# Nanobody variants against a Sulfolobaceae rhodanese domain-containing protein

The target was a rhodanese domain-containing protein from Sulfolobaceae, possibly a single domain of the full protein.

Target sequence: MTQVIESYSSPFYKNIIDLPPSMVRKLWKSGKIMILDIRTPQEYEEHHIPGAILAPLDYLEHLTELFEDKEVAVVCEHGNRARYATYGMPHLYKKRAYYMIGGMALWMCLPVA

Starting nanobody sequence: DVQLVESGGGVVQPGGSLRLSCVASGYTVSTNVNGWYRQAPGKEREKVAHIFIGGATLYADSAKGRFTISRDESKNTVYLQMNSLRPEDTAAYYCRALLLSSVEGYWGQGTLVTVSS

This is the structural model for those sequences.
């Protein structure tokens, strides 16, 4: 990953950065980013980051005009779907997009602040 | 059939308030994405506010802090509360539905808002 990131320092990947959940939480608390939850409606309903926007992966392109001009943290359950939705679909983001490493599974492990 | 019927537009003084309503039929507002757009004379239609599944909201910069989108599931209705209205808010306002299961978008016919002294 690090090697790939250095090789991918081209303009194509400038908008996408990996962040651990602890850093995403800091950004989320600041109110400056949109949490884009790409999980299923059922996963979202069970629990989610407060204020997160539900945009299921299968419908993500249908909704792009609503988030493409925003700084977003892209979140799924374990990280695999979000990696695809960011690095596999980089054209969806005109501003900074954060890939949240480890998804909600790691988010739920964060110490209580 | 999907239908969206807007109401609540009218003429109001600067600084005034209006509440727009969009009564939806043919789908459930709480399980889809709904929004409000507007188009002023001679301008492109622009986003105003959206409400997503689960209740999260998104606002255009021009609306942030002054407008509130909401919905009432029991009435299958989406609202736009507009406060501190300004002349530049004068436009036709359109309700929009983005249905996830069919990947289709629908528009209402619009309601006119005029802000003038």
């Amino acid at each position: 990953m690090t090697q790939v990131i250095e090789s991918y320092s081209s303009p194509f990947y400038k908008n996408i950065i990996d962040l651990p959940p602890s850093m995403v939480r800091k950004l989320w608390k600041s109110g400056k980013i949109m949490i884009l939850d790409i999980r299923t409606p059922q996963e979202y309903e069970e629990h989610h980051i407060p204020g997160a926007i539900l945009a299921p992966l299968d419908y993500l392109e249908h909704l792009t005009e609503l988030f493409e001009d925003k700084e977003v943290a892209v979140v799924c359950e374990h990280g695999n779907r979000a990696r695809y939705a960011t690095y596999g679909m980089p054209h969806l983001y005109k501003k900074r997009a954060y890939y949240m490493i480890g998804g909600m599974a790691l988010w739920m492990c964060l110490p209580v602040a | 059939d999907v239908q969206l019927v807007e109401s609540g537009g009218g003429v109001v003084q600067p600084g005034g308030s209006l509440r727009l309503s969009c009564v939806a039929s043919g789908y459930t507002v709480s399980t889809n994405v709904n929004g409000w757009y507007r188009q002023a004379p001679g301008k492109e239609r622009e986003k105003v506010a959206h409400i997503f599944i689960g209740g999260a909201t998104l606002y255009a910069d021009s609306a942030k802090g002054r407008f509130t989108i909401s919905r009432d599931e029991s009435k299958n209705t989406v609202y736009l509360q507009m406060n501190s209205l300004r002349p530049e808010d004068t436009a036709a306002y359109y309700c929009r539905a983005l249905l996830l299961s069919s990947v289709e978008g629908y528009w209402g016919q619009g309601t006119l808002v005029t802000v003038s002294s």

The target's site combined a hydrophobic loop (Ile53, Leu54, Pro56) with helical residues Tyr59, His62, Leu63, Leu66 and Phe67, while Asp58 and Glu65 supplied negative charge. The nanobody met it through its CDR2 and CDR3 loops and part of its framework. All structures were predicted, and every effect on binding was judged computationally from the modelled interface, without measurement.

## 1. Positions 53 and 100

Phenylalanine in place of Ile53 and tyrosine in place of Leu100 were favored by the calculation over the starting nanobody. The isoleucine had touched only target Leu54, whereas the larger ring also reached Pro41, Tyr44 and Glu45. Binder Tyr100 kept target Tyr59, traded Leu63 for Leu54 and Pro56, and hydrogen-bonded to the Leu54 backbone. Either change could have helped, and both entered the running best.

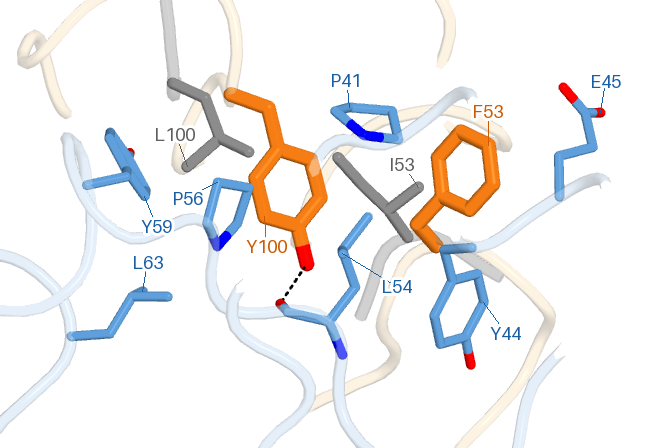
Phenylalanine in place of Ile53 and tyrosine in place of Leu100 near target Tyr44, Leu54 and Tyr59, with old side chains gray, new ones orange and target residues blue. Throughout, dashed lines are the polar contacts of just the one model drawn; the description keeps to bonds found in a majority of the models.

## 2. Position 96

The calculation disfavored tyrosine in place of Arg96. This CDR3 arginine had formed a salt bridge with target Glu65, and the uncharged tyrosine found no lasting partner. Losing the charge pair probably outweighed a new contact between binder Val103 and target Tyr59. Arg96 stayed.

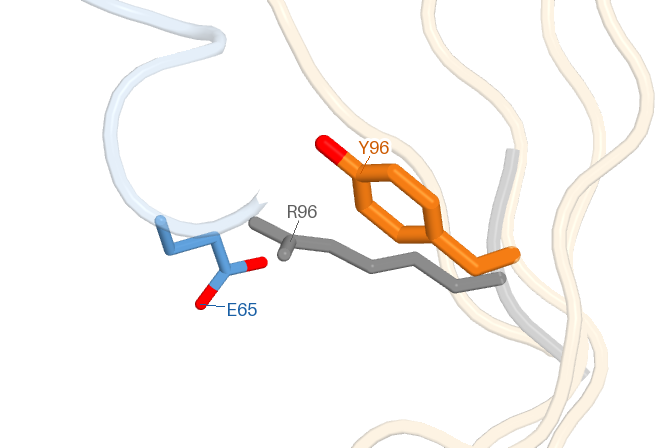
Tyrosine in place of Arg96, with target Glu65.

## 3. Positions 53 and 100

Isoleucine in place of Phe53, with glutamate in place of Tyr100, came out about level with the running best and was not kept. The isoleucine touched target Leu54 and Tyr59, while the glutamate sat near the like charge of target Asp58. New hydrogen bonds, from the CDR3 backbone to target His62 and from binder Asn32 to target Tyr59, may have offset that repulsion and the lost aromatic packing.

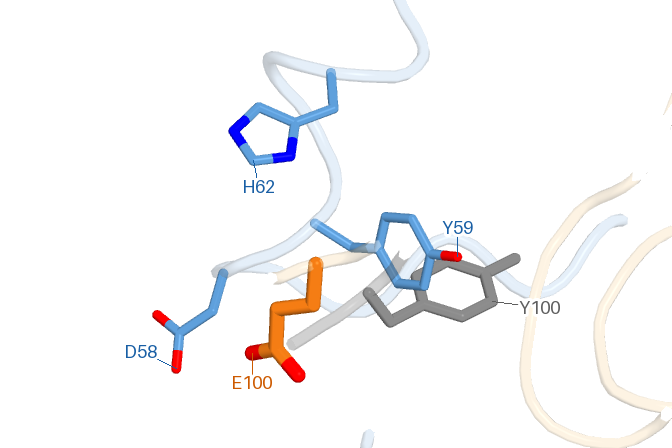
Glutamate in place of Tyr100 near target Asp58, Tyr59 and His62, with the old binder laid onto the new pose.

## 4. Position 53

Tyrosine in place of Phe53 was neither favored nor disfavored. The CDR2 ring still lay against target Pro41, Tyr44, Glu45 and Leu54, and added a hydrogen bond to Glu45. Such a bond may gain little when it merely replaces bonds to water. The running best kept phenylalanine.

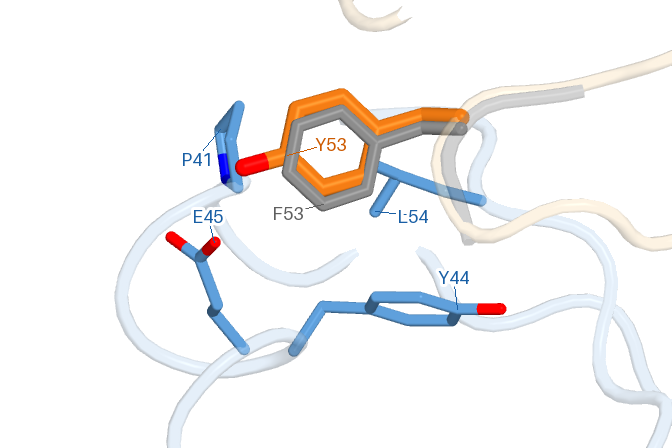
Tyrosine in place of Phe53, with target Pro41, Tyr44, Glu45 and Leu54.

## 5. Positions 98, 99 and 100

A candidate with glutamate in place of Leu98, proline in place of Leu99 and asparagine in place of Tyr100 was strongly disfavored and set aside. The original CDR3 stretch had hydrogen-bonded to target Leu54 and Tyr59 and grazed Leu63 and Leu66. The variant could not be placed reliably, so its contacts were unknown. Charged and polar side chains plausibly suited this hydrophobic surface poorly.

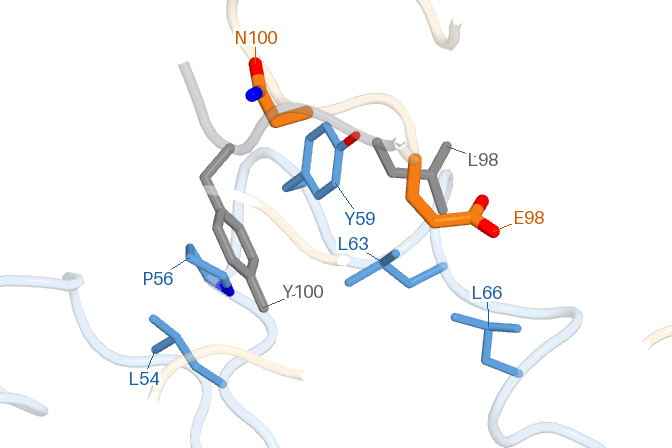
Glutamate in place of Leu98 and asparagine in place of Tyr100, laid onto the earlier pose near target Leu54, Tyr59 and Leu63.

## 6. Positions 103 and 104

The calculation was indifferent to tyrosine in place of Val103 with isoleucine in place of Glu104. In CDR3, the valine's contact with target His62 gave way to tyrosine packing against Asp58 and Tyr59, and the isoleucine only brushed Tyr59. Binder Lys47 also gained a salt bridge to target Asp69, yet these additions brought no net predicted benefit. Neither change was kept.

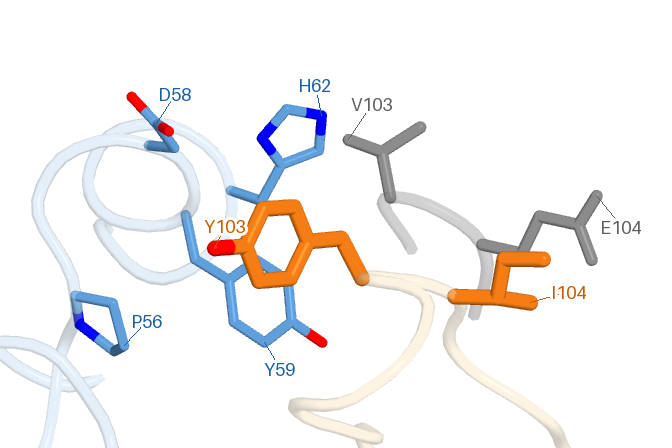
Tyrosine in place of Val103 and isoleucine in place of Glu104, with target Asp58, Tyr59 and His62.

## 7. Positions 98, 99 and 102

Alanine in place of Leu98, tyrosine in place of Leu99 and phenylalanine in place of Ser102 were heavily disfavored together. The short alanine lost leucine's light contacts with target Tyr59, Leu63 and Leu66. The new tyrosine reached Leu63, but the phenylalanine found no steady partner, and binder Tyr100 lost its packing against target Tyr59. CDR3 seemed less well seated, and the running best stood.

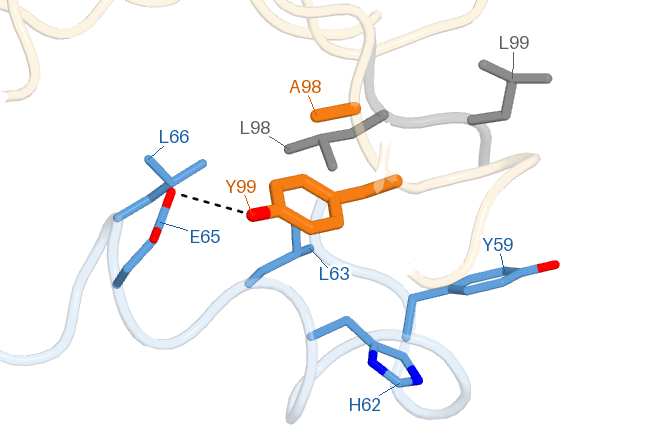
Alanine in place of Leu98 and tyrosine in place of Leu99, with target Tyr59, Leu63 and Leu66.

## 8. Positions 99 and 100

Proline in place of Leu99 and leucine in place of Tyr100 left the prediction about the same and were not adopted. The backbone hydrogen bond at binder position 99 moved from target Tyr59 to His62. The new leucine lacked tyrosine's bond to target Leu54 but rested against Pro56 and Leu63, suggesting that CDR3 had a comparable alternative fit.

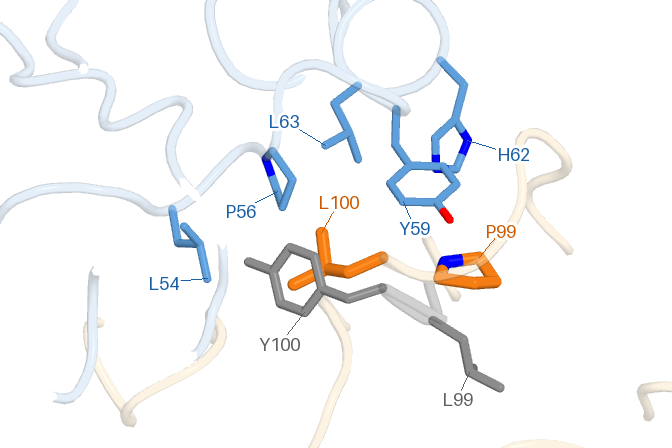
Proline in place of Leu99 and leucine in place of Tyr100, with target Pro56, Tyr59, His62 and Leu63.

## 9. Positions 52 and 100

The calculation strongly disfavored tryptophan in place of both Phe52 and Tyr100. In CDR2, Phe52 had lain against target Ile53 and Leu66, while Tyr100 had covered target Leu54, Pro56 and Tyr59. No trustworthy binding arrangement emerged for the variant, which was dropped. The double rings may have been too bulky at either position or both.

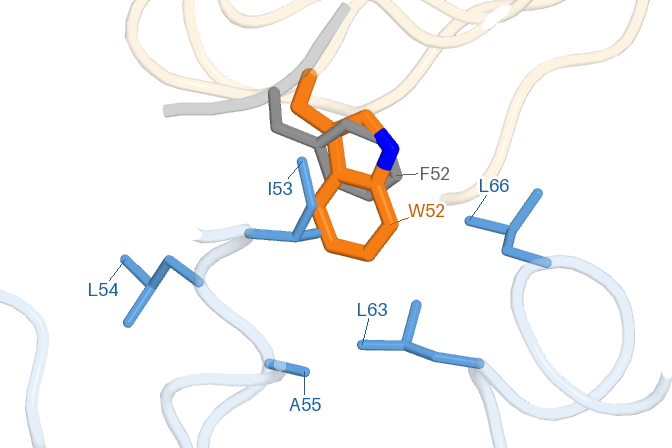
Tryptophan in place of Phe52, with target Ile53, Leu54 and Leu66.

## 10. Position 103

Lysine in place of Val103 was favored and joined the running best. Valine had touched only target His62. The longer lysine kept that contact, lay along Tyr59 and hydrogen-bonded to the Asp58 backbone. Its reach and polar tip probably explained the predicted gain, though no salt bridge appeared.

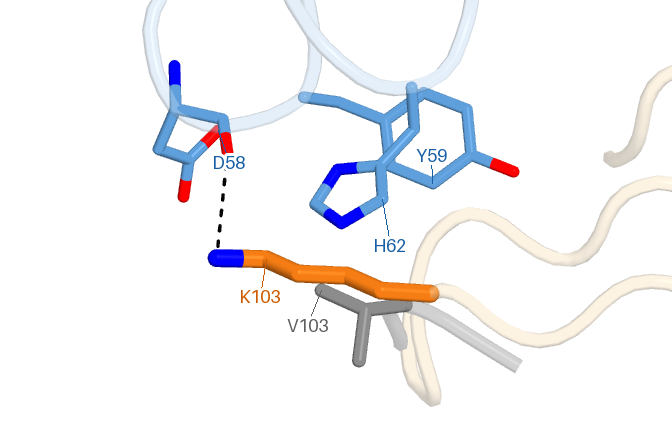
Lysine in place of Val103, with target Asp58, Tyr59 and His62.

## 11. Position 100

With leucine in place of Tyr100, the calculation showed no clear preference. The hydrogen bond to target Leu54 and packing against Pro56 gave way to a backbone bond to Tyr59 and contact with Leu63. Binder Leu98 also settled against target Leu63, Glu65 and Leu66, which may have compensated. Tyr100 remained.

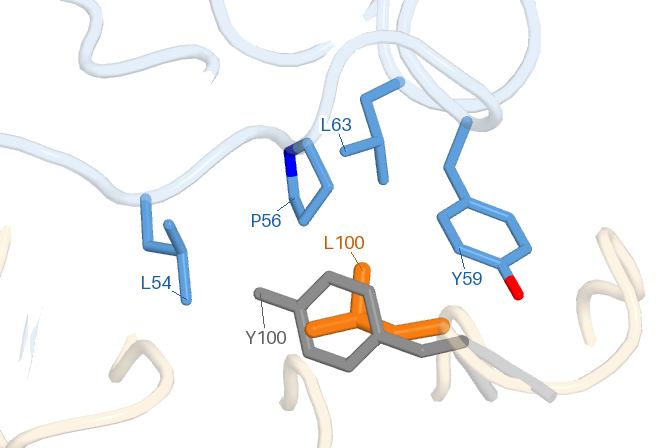
Leucine in place of Tyr100, with target Leu54, Pro56, Tyr59 and Leu63.

## 12. Positions 53, 99 and 103

Tyrosine in place of Phe53, proline in place of Leu99 and valine in place of Lys103 were disfavored and discarded. The tyrosine again bonded to target Glu45, but the proline lost the backbone bond to Tyr59, and the valine retained only His62. Removing lysine was the likeliest cause, given candidate 10, although the proline could have contributed.

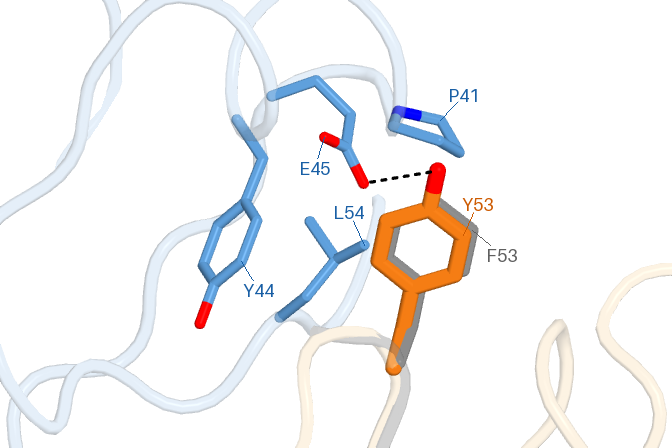
Tyrosine in place of Phe53, with target Pro41, Tyr44, Glu45 and Leu54.

## 13. Positions 53, 99 and 105

Leucine in place of Phe53, valine in place of Leu99 and serine in place of Gly105 were favored by the calculation, giving a new running best. The leucine kept target Leu54 and exchanged Tyr44 and Glu45 for Pro56 and Tyr59, while the valine and serine made only glancing contacts. In CDR1, binder Val33 gained packing against target Tyr59 and Leu63 and a backbone hydrogen bond to Tyr59. Binder Tyr100 lost its bond to target Leu54, and Lys103 loosened from target Tyr59. The benefit may have come from this overall reseating, with no single change isolated.

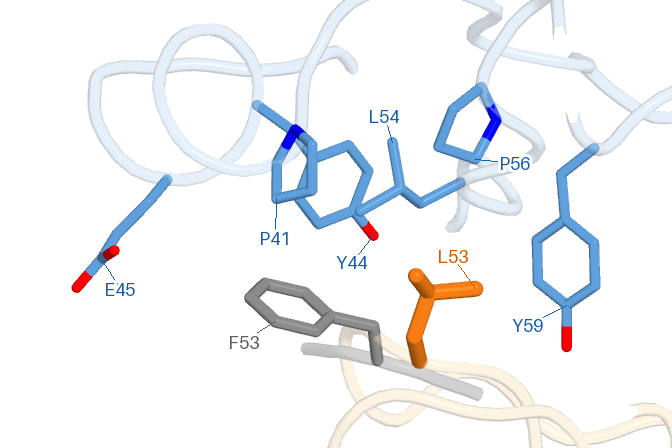
Leucine in place of Phe53, with target Tyr44, Leu54, Pro56 and Tyr59.

## 14. Positions 52, 103 and 104

Methionine in place of Phe52, leucine in place of Lys103 and glutamine in place of Glu104 roughly matched the running best without displacing it. Flexible methionine held target Ile53 and Leu66 but lost Phe67. The leucine leaned on target Tyr59, which lysine had by then only grazed, and the glutamine preserved a backbone hydrogen bond to target His62.

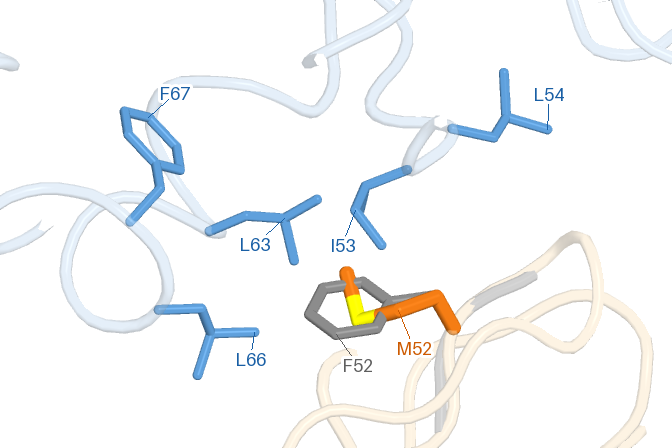
Methionine in place of Phe52, with target Ile53, Leu66 and Phe67.

## 15. Positions 32, 52 and 104

The combination of tyrosine in place of Asn32, leucine in place of Phe52 and tyrosine in place of Glu104 was sharply disfavored and not kept. The leucine retained target Ile53 but lost Leu66 and Phe67. Neither new tyrosine made steady contact, the backbone bond to target His62 vanished, and binder Tyr100 let go of target Asp58. Any of these losses could have mattered.

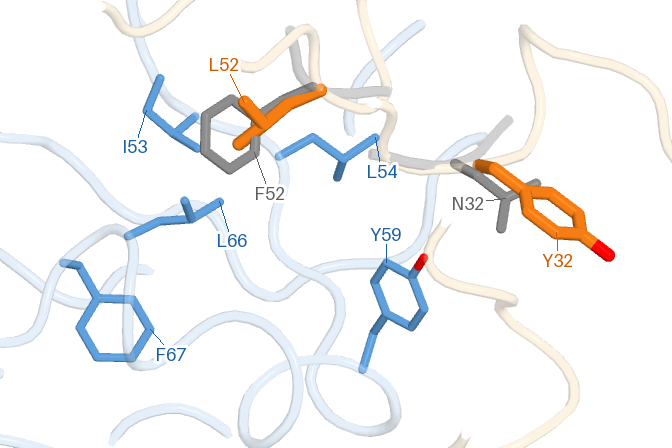
Leucine in place of Phe52 and tyrosine in place of Asn32, with target Ile53, Tyr59, Leu66 and Phe67.

## 16. Position 53

Isoleucine in place of Leu53 made little difference to the calculation. It kept target Leu54 and Tyr59 while losing Pro56, suggesting that either branching pattern could cover this hydrophobic patch adequately. Leucine stayed.

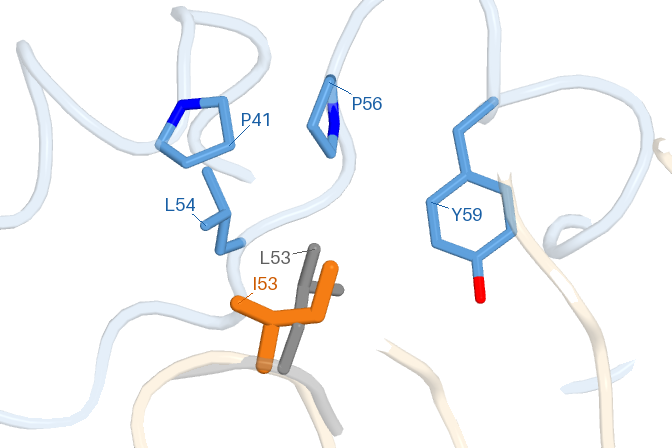
Isoleucine in place of Leu53, with target Leu54, Pro56 and Tyr59.

## 17. Positions 52 and 104

Leucine in place of Phe52, paired with histidine in place of Glu104, was strongly disfavored, leaving the running best intact. The histidine kept the backbone bond to target His62, while the leucine touched target Ile53 and Phe67 but missed Leu66. Both disfavored Leu52 candidates had lost that contact, whereas the tolerated methionine had kept it. This pointed to reach at position 52, although both also carried an aromatic residue at 104.

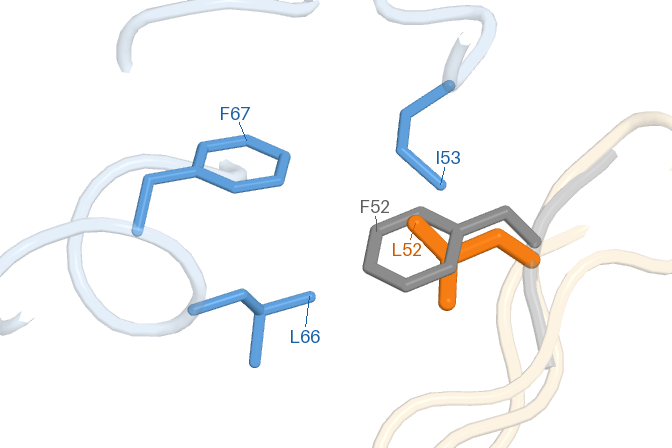
Leucine in place of Phe52, with target Ile53, Leu66 and Phe67.

## 18. Position 58

The calculation neither favored nor disfavored isoleucine in place of Leu58. This CDR2 side chain kept target Met34 and Phe67 and added Ile53. The two similarly hydrophobic residues appeared interchangeable here, and leucine was retained.

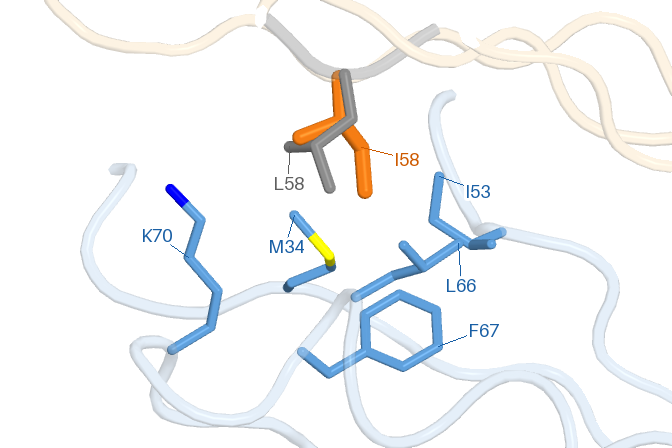
Isoleucine in place of Leu58, with target Met34, Ile53 and Phe67.

## The overall best and what the target wanted

Candidate 13 was the overall best, strongly favored over the start and with a confidently predicted interface. It differed from the starting nanobody by carrying Leu53, Val99, Tyr100, Lys103 and Ser105.

Final sequence: DVQLVESGGGVVQPGGSLRLSCVASGYTVSTNVNGWYRQAPGKEREKVAHIFLGGATLYADSAKGRFTISRDESKNTVYLQMNSLRPEDTAAYYCRALVYSSKESYWGQGTLVTVSS

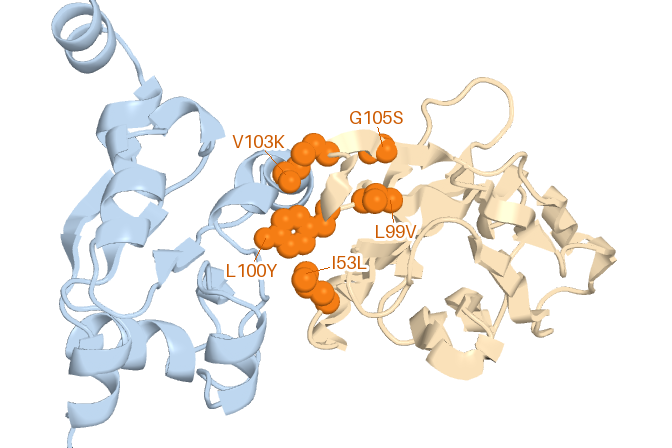
The final complex, with the target pale blue, the binder pale orange and side chains that differ from the start as orange spheres.

The predictions favored hydrophobic coverage supported by polar contacts. Binder position 52 appeared to need a nonpolar side chain reaching target Leu66, as phenylalanine and methionine did. Arginine was preferred at 96, opposite target Glu65. Binder Val33 and Leu98 covered target Leu63 and made backbone bonds to Tyr59, while leucine or isoleucine served at binder positions 53 and 58. Tyr100 engaged target Pro56, Asp58 and Tyr59, though leucine was tolerated there in earlier backgrounds. At 103, lysine was favored over valine.

The predictions argued against giving up the Arg96 salt bridge. They also disfavored combinations containing leucine or tryptophan at 52, glutamate or alanine at 98, or an aromatic residue at 104, although none of those changes was tested alone.